# Exploring a nanobody's interface with a DUF7832 domain-containing protein

The target was a DUF7832 domain-containing protein: MFEVIVYDKAKYHYDGDFPKDLSIDQAFVHTGMFLGWIIDNDLFSEEFEEDIEVEIQKFKSREVTGTQIYMECDGVFSNDMLNDEGNEFAQDYFDFENGLYLDDYEETFPEAKDVYDVKDSWENYEKIKKVIQKRNLDWMNQR

The starting nanobody, numbered sequentially rather than by an antibody scheme: EVQLVESGGGLVQAGGSLRLSCVASGITGKLVFMAWYRQPPGNERDWVATIFHRWTTYADSVKGRFTVSRDNAKNTLYLQMNSLEPEDTATYYCWDIRRDIWGQGTLVTVSS

In silico complex, binder last:
């Protein structure tokens, strides 16, 4: 039996309590950034690749953002989207209760009022991507 | 097996303060993503405040008066309520957003 792990849903953020002055799309950004890094490193599952191959190629050509792809996934980020290595890393690093992703995100964007105040831009993606990449390298070296 | 228990409610005069507590049991990690809601008598539940990691957000009606905080060593979520108004009268609930678990609530009555 397959165990489903849901790392995040955009609905957790926007349902009933979202800042009135922000587009609901901003609820997707913090997880969309991590998904972007997953795609840049080919850590997605075969099922995910088959389902959205065109969007993966558009991401790699920088035509669409990881946030936009996360929206295409109905704002659900779960273990069936990642391969085994991707899931091991996500459970150790991305997981909100036990990992450091939210700490790193906060530190990378100290001018943001909250998590939802980070613009979905390639400039911001490159900032957080470097942090994720360093964490992943350190994580691999300590395994 | 996460369970949430609120306490600290009671009767208070307008202008007064109360601190509500929400104690979580059965937690295997940190309390990361939590909210306070309230249900005024005869009305629907209304959002009050959310804490996600270290980010907090508040309903406009409570901004500047209410403060949400968390003590992970005690697995406890707090709601500090200052400058209370009769309109704040409600049963207050804490909510674990990811697990979709609610406490049973604590009644706050603000008299004029």
């Amino acid at each position: 039996m397959f165990e489903v792990i849901v790392y995040d849903k955009a609905k957790y953020h926007y349902d009933g309590d979202f800042p009135k002055d922000l587009s609901i799309d901003q609820a997707f950004v913090h997880t969309g950034m991590f998904l972007g890094w997953i795609i840049d490193n080919d850590l997605f599952s075969e099922e995910f690749e088959e389902d959205i191959e065109v969007e993966i190629q558009k991401f790699k050509s920088r035509e669409v953002t990881g946030t936009q792809i996360y929206m295409e996934c109905d704002g659900v980020f779960s273990n069936d989207m990642l391969n085994d290595e991707g899931n091991e890393f996500a459970q150790d690093y991305f997981d909100f209760e036990n990992g450091l992703y939210l700490d790193d995100y906060e530190e990378t964007f100290p001018e943001a009022k909250d998590v939802y105040d980070v613009k979905d831009s390639w400039e911001n993606y490159e900032k957080i991507k470097k942090v994720i990449q360093k964490r992943n390298l350190d994580w691999m070296n300590q395994r | 097996e996460v369970q949430l228990v609120e306490s600290g409610g009671g009767l208070v005069q307008a202008g007064g303060s109360l601190r509500l507590s929400c104690v979580a049991s059965g937690i295997t990690g940190k309390l990361v993503f939590m909210a306070w809601y309230r249900q005024p008598p005869g009305n629907e539940r209304d959002w009050v405040a959310t804490i996600f990691h270290r980010w907090t957000t508040y309903a406009d009606s409570v901004k500047g008066r209410f403060t949400v905080s968390r003590d992970n060593a005690k697995n406890t979520l707090y709601l500090q309520m200052n400058s209370l108004e009769p309109e704040d009268t409600a049963t207050y609930y804490c909510w674990d957003i990811r697990r979709d678990i609610w406490g049973q609530g604590t009644l706050v009555t603000v008299s004029s």

Every structure and outcome here is a computed prediction, and none has been tested in the lab.

## CDR1 and CDR2

The first variant, W55→N in the binder's CDR2, was predicted to reduce affinity relative to the starting design. The tryptophan had rested against target residues E106, D114 and V115, whereas asparagine reached only D114. The binder's F52 picked up a contact with target Y116, but that apparently could not replace the broad surface of an indole ring.

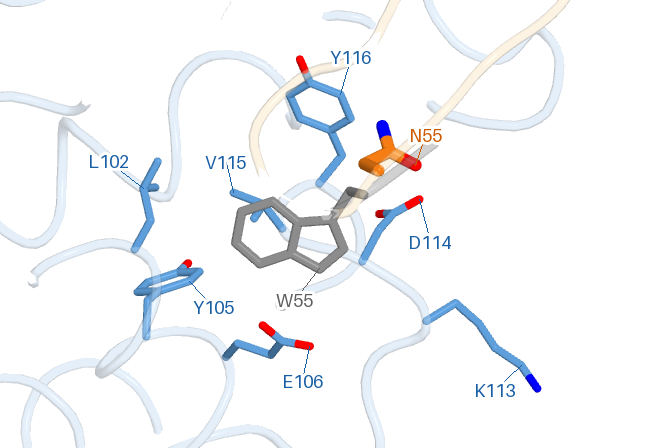
W55→N near target E106, D114 and V115, with the old side chain in gray, the new one in orange and target residues in blue. Throughout, dashed lines are the polar contacts of just the one model drawn; the text goes by what most predictions agree on, which may be fewer bonds.

With G29→K and K30→F in CDR1 and T50→Q in CDR2, predicted binding stayed about flat. The new K29 lay against target E97 and hydrogen-bonded to N98, both of which glycine had only grazed. Meanwhile, F30 made less contact with E97 than lysine had, and Q50 gave up threonine's hydrogen bond to target D17. Gains and losses may have canceled, and none of the three was kept.

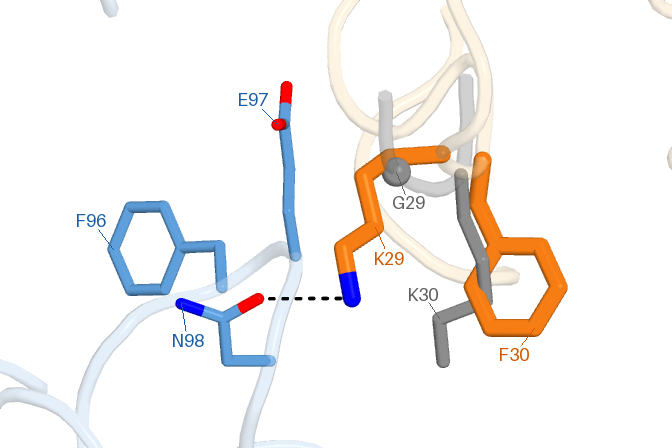
G29→K and K30→F beside target F96, E97 and N98.

The modelled effect of F33→I in CDR1 plus F52→W in CDR2 was strongly unfavorable, and no reliable complex emerged. F33 had sat against target Y12 and H13, while F52 had nestled among target H13, H30, F96, L102 and V115. Removing one ring and enlarging the other may have spoiled the fit, though either substitution could have been responsible.

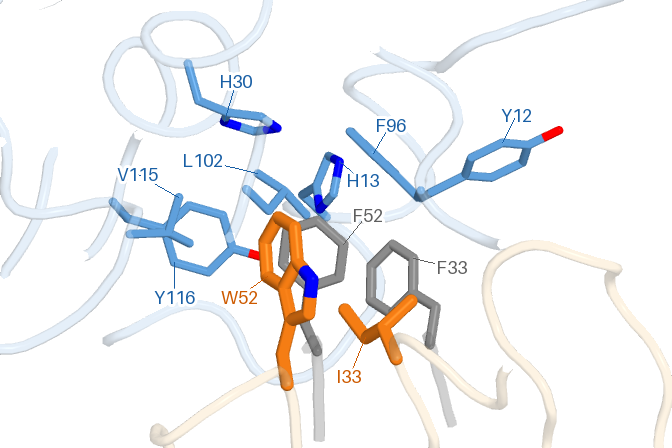
F33→I and F52→W among target Y12, H13, H30, F96 and L102.

Together, K30→Y, F52→M and T57→R were predicted to lower affinity. R57, in CDR2, made salt bridges to target D17 and D114, hydrogen-bonded to the D17 backbone and touched P19. However, M52 kept only H13 and V115 of phenylalanine's target partners, and Y30 hardly reached target E97. Binder H53 also lost its hydrogen bond to target E106, and framework D60 its salt bridge to target K20. The new charge pairs seemingly did not cover these losses.

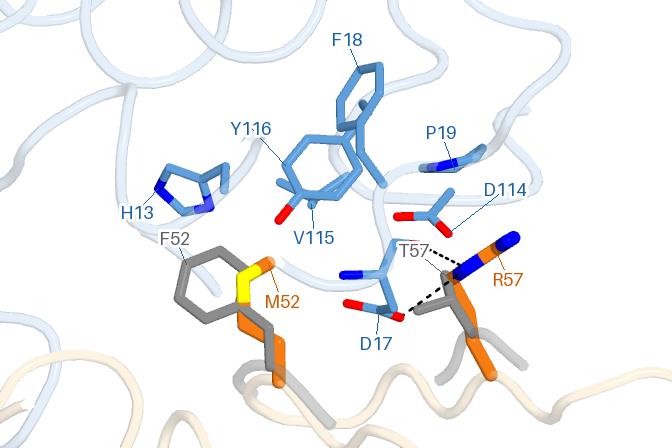
F52→M and T57→R with target H13, D17, P19, D114 and V115.

When F33→S was applied alone, predicted binding fell sharply, and the binder could not be placed with confidence. Serine is small and polar, with little to offer the rings of target Y12 and H13. This single substitution suggested that the phenylalanine was an anchor for the interface.

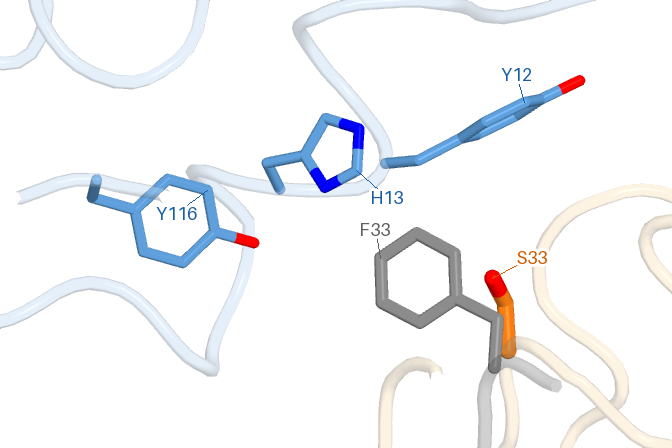
F33→S next to target Y12, H13 and Y116.

K30→H had essentially no effect on computed binding. Lysine had leaned on target E97 without forming a salt bridge, and histidine only brushed it. The lysine's contact was probably worth little.

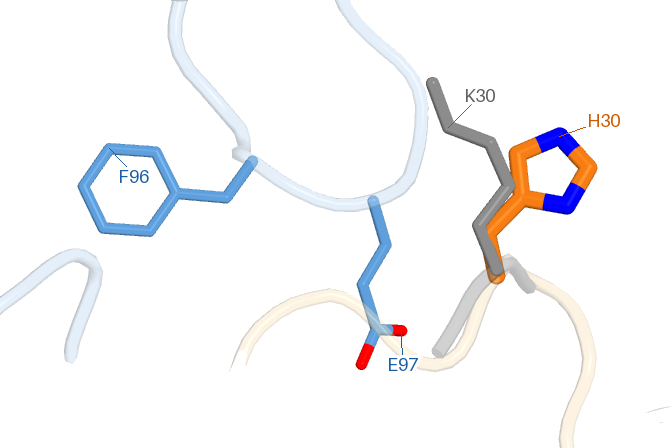
K30→H near target F96 and E97.

H53→W in CDR2 came out as affinity-reducing in the predictions. Tryptophan preserved the contacts with target L102 and D103 but lost histidine's hydrogen bond to E106. At this acidic patch, a well-placed polar group seemed to matter more than a larger ring. The starting sequence remained the best design so far.

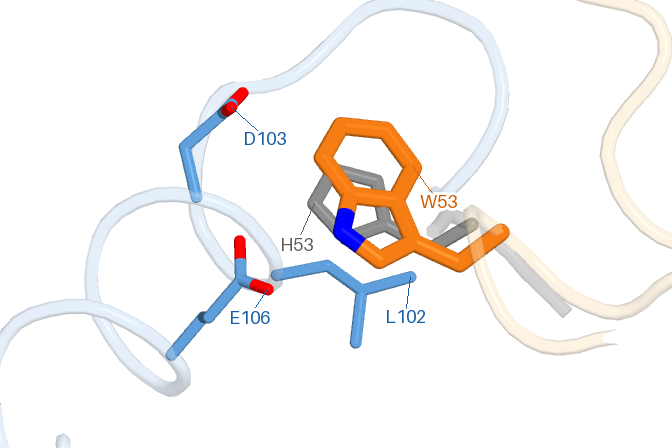
H53→W alongside target L102, D103 and E106.

## CDR3 and the aromatic patch

With F52→M and the CDR3 substitution R98→L, binding was predicted to drop steeply, leaving no dependable pose. The pair replaced both the ring that met target H13, F96 and L102 and the arginine that touched target Y12 and formed a salt bridge with E97. Without a trustworthy structure, the blame could not be assigned to either.

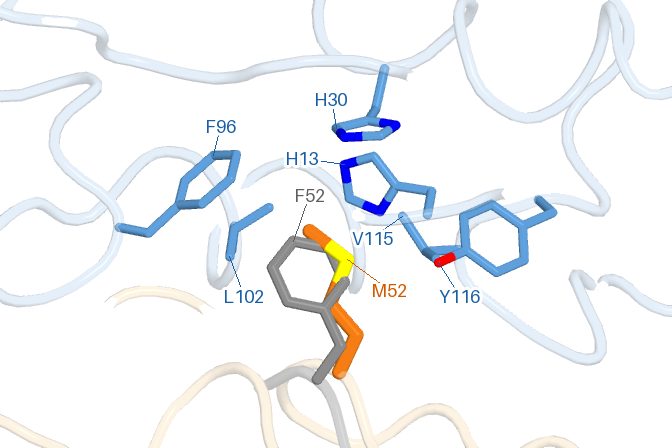
F52→M amid target H13, H30, F96, L102 and V115.

The predicted effect of R98→M on its own was favorable. Methionine gave up the salt bridge to target E97, but it stayed against Y12 and added a contact with target F96. A flexible, nonpolar chain plausibly suited those two rings better than a charged group, which is costly to strip of water. This variant became the best design so far, and M98 was carried forward.

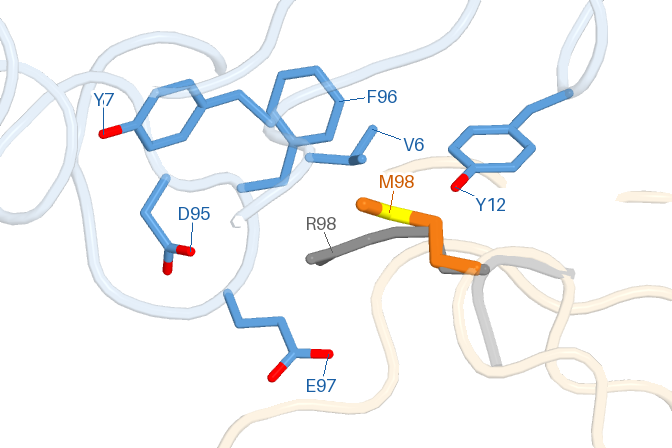
R98→M near target Y12, F96 and E97.

The combination of F33→Q, F52→L and R54→L was predicted to weaken affinity severely, and it yielded no credible complex. It removed two aromatic rings from the binder, along with R54's salt bridges to target D103 and E106. Given the result with serine, losing F33 was a likely contributor, although the three effects could not be separated.

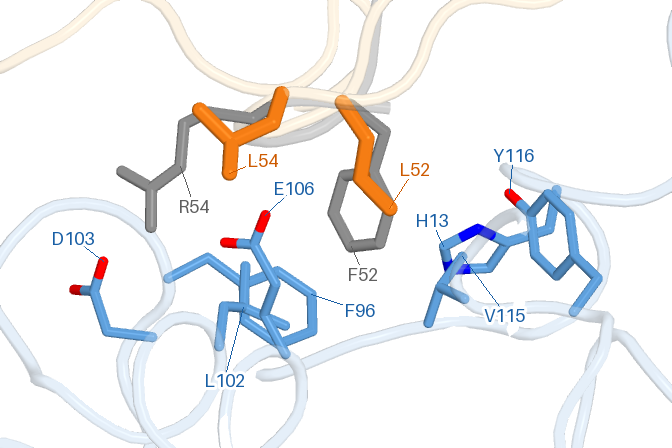
F52→L and R54→L, overlaid on the earlier design's pose, with target H13, F96, L102, D103 and E106.

## CDR2 and the neighboring CDR1 loop

With R54→N and T57→L, both in CDR2, predicted binding went up. N54 traded arginine's two salt bridges for a hydrogen bond to target E106. Where threonine had barely reached target D114, leucine settled against P19 and Y116, and binder W55 also gained a contact with target Y105. The added nonpolar contact may have driven the gain, but neither substitution was tried alone. Both joined M98 in the best design so far.

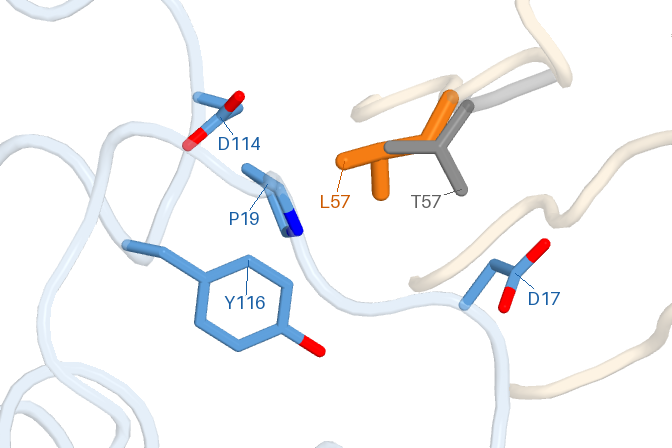
T57→L near target D17, P19, D114 and Y116.

G29→T with F52→H had a strongly unfavorable effect on modelled binding. The nanobody adopted a different pose, in which T29 had no consistent partner and H52 lay against target D80 and M81, hydrogen-bonding to D80. The more polar histidine may have been a poor match for phenylalanine's old site by target F96, L102 and V115, though a role for T29 could not be excluded.

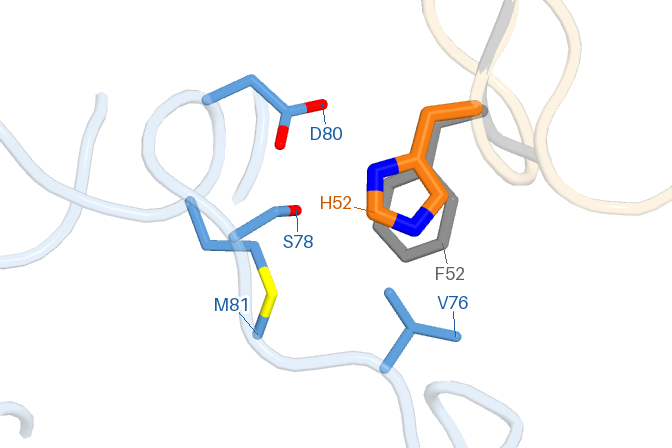
F52→H with target V76, S78, D80 and M81, the earlier binder superimposed on the variant's pose.

K30→R, F52→M and L57→W were together predicted to enhance affinity. Lysine had by now been only skimming target E97. Arginine hydrogen-bonded to the backbone of target F96 and G99 and formed a salt bridge with D103, while its own backbone bonded to that of E97. W57 left target P19 but spread across D114, V115 and Y116, with a hydrogen bond to D114. M52 held on to target H13, F96 and L102, losing V115.

There were possible costs, as binder W55 lost target Y105 and binder D96 came close to the like-charged target E97. Methionine at 52 had appeared in two variants that fared worse, so R30 and W57 looked the likelier sources of the gain, though none was isolated. All three were carried into the new best design so far.

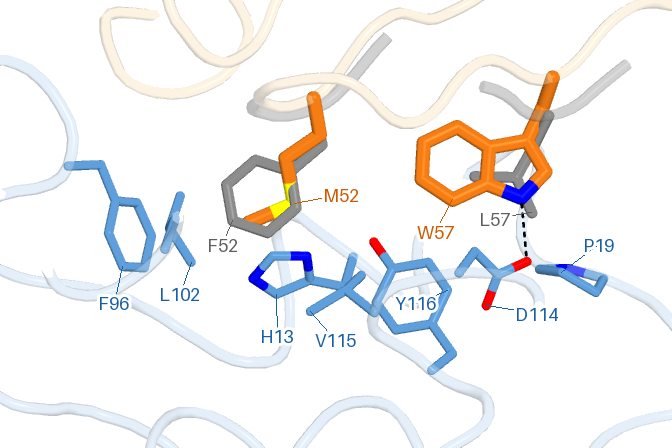
F52→M and L57→W with target H13, F96, L102, D114, V115 and Y116.

When T28→G was applied in CDR1, computed binding hardly moved. Threonine and glycine alike made only glancing contact with target N98, so this side chain appeared to contribute little. The substitution was not kept.

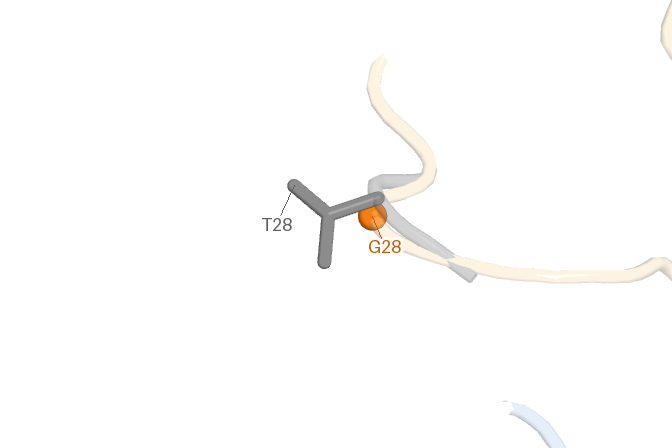
T28→G, with no target residue close enough to be drawn.

## Contacts across the three loops

The predicted effect of T50→D, W57→N and R99→K was very unfavorable. T50 had no stable contact by this stage, and aspartate put a negative charge against target D17. N57 kept the hydrogen bond to target D114 but none of tryptophan's packing, while K99 in CDR3 preserved the salt bridge to target E97. Binder F33 shifted from target Y12 toward F96 and L102, and M52 lost target H13 and F96. Charge repulsion and lost packing were both plausible causes.

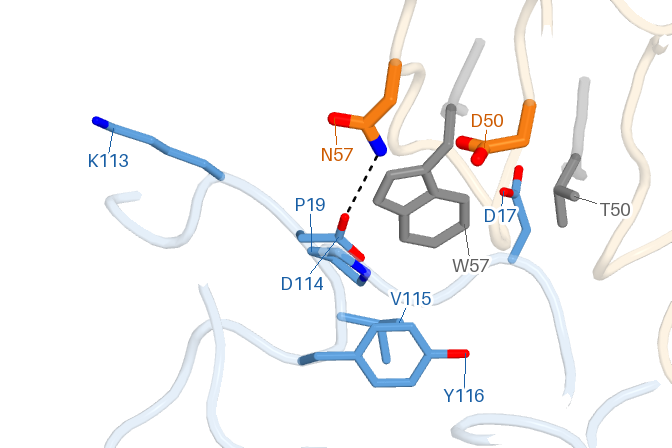
T50→D and W57→N near target D17, D114, V115 and Y116.

F33→I paired with I97→Y in CDR3 was predicted to cut affinity sharply. I33 scarcely reached target Y12 and H13, and Y97 touched target G16 instead of Y12, so Y12 largely lost two of its partners. Binder D96 no longer crowded target E97, but that relief was apparently too small to compensate.

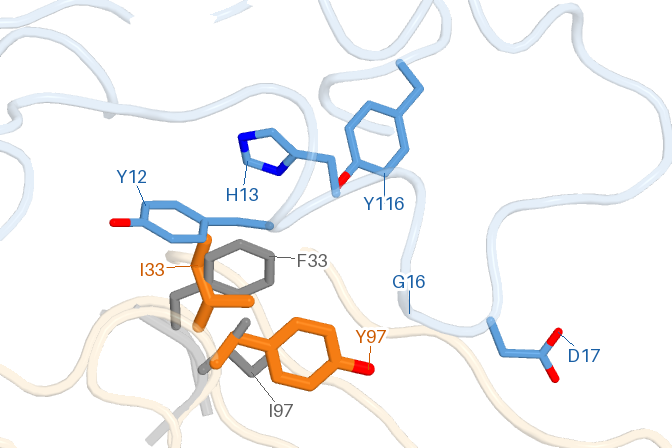
F33→I and I97→Y around target Y12, H13 and G16.

With N54→R, W55→Y and W57→Y, predicted binding went far down. Polar contacts were plentiful: R54 formed a salt bridge with target E106, Y55 hydrogen-bonded to E106, and Y57 to D114. Yet neither tyrosine reached target V115, and Y57 also missed Y116. Binder M52 moved toward V115 and away from target H13 and F96, and R30 lost its backbone bond to target E97. The smaller rings may have left too little surface covered to hold CDR2 in place.

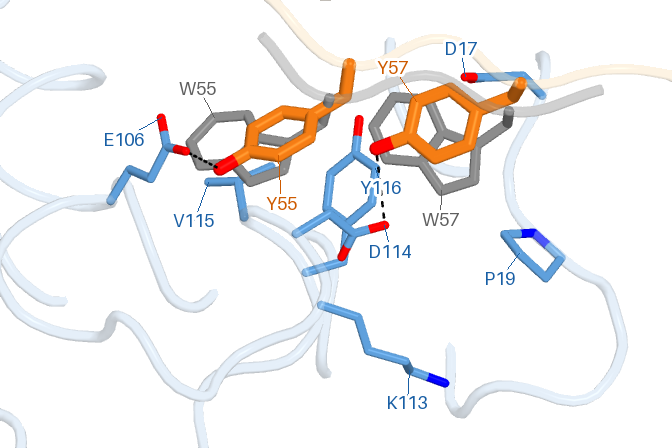
W55→Y and W57→Y beside target E106, D114, V115 and Y116.

N54→V with W57→T also had a strongly unfavorable predicted effect, and the pose changed. V54 ended up against target E47, F48 and D80, with a backbone hydrogen bond to D80, while T57 found no lasting partner. Removing both the side-chain hydrogen bond to target E106 and the indole's hold on D114, V115 and Y116 probably left the original site less attractive.

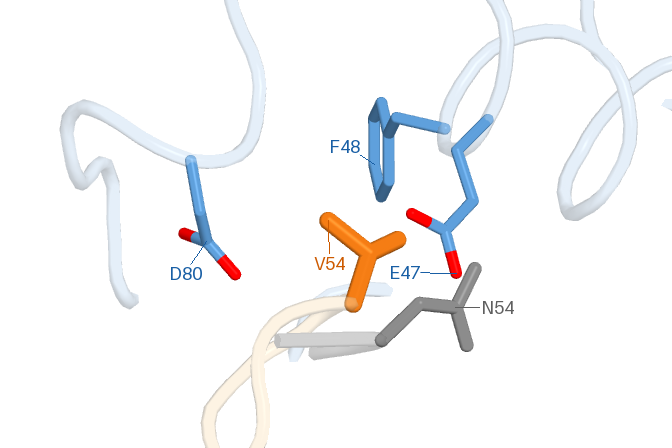
N54→V with target E47, F48 and D80, the earlier binder superimposed on the variant's pose.

## What the target wants from a binder

The best design overall differed from the start by K30→R, F52→M, R54→N, T57→W and R98→M. It was predicted to bind far better than the starting nanobody, with a confidently modelled interface.

Its sequence was: EVQLVESGGGLVQAGGSLRLSCVASGITGRLVFMAWYRQPPGNERDWVATIMHNWTWYADSVKGRFTVSRDNAKNTLYLQMNSLEPEDTATYYCWDIMRDIWGQGTLVTVSS

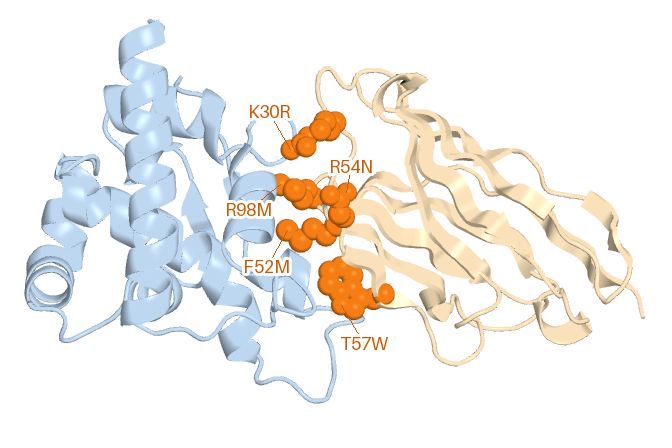
The whole final complex, with the target in pale blue, the binder in pale orange and side chains that differ from the start as orange spheres.

The predictions favored nonpolar cover for the target's Y12, H13, F96 and L102, supplied by binder V32, F33, M52, I97 and M98. Every variant that replaced F33 fared far worse, and methionine at 98 was the only substitution shown to help on its own. Position 52 worked with phenylalanine or, in suitable company, methionine. Along target D114, V115 and Y116, the models preferred large rings, with tryptophans at binder positions 55 and 57.

Around those contacts, the predictions favored well-placed polar groups: binder H53 and N54 hydrogen-bonding to target E106, R30 reaching target D103 and the nearby backbone, and R99 pairing with target E97. They argued against shrinking F33 or the two CDR2 tryptophans, against tryptophan at 53 and, more tentatively, against an acidic side chain facing target D17. Although the site is acidic, extra salt bridges were no guarantee of better predicted binding, and two of the improvements came with an arginine removed.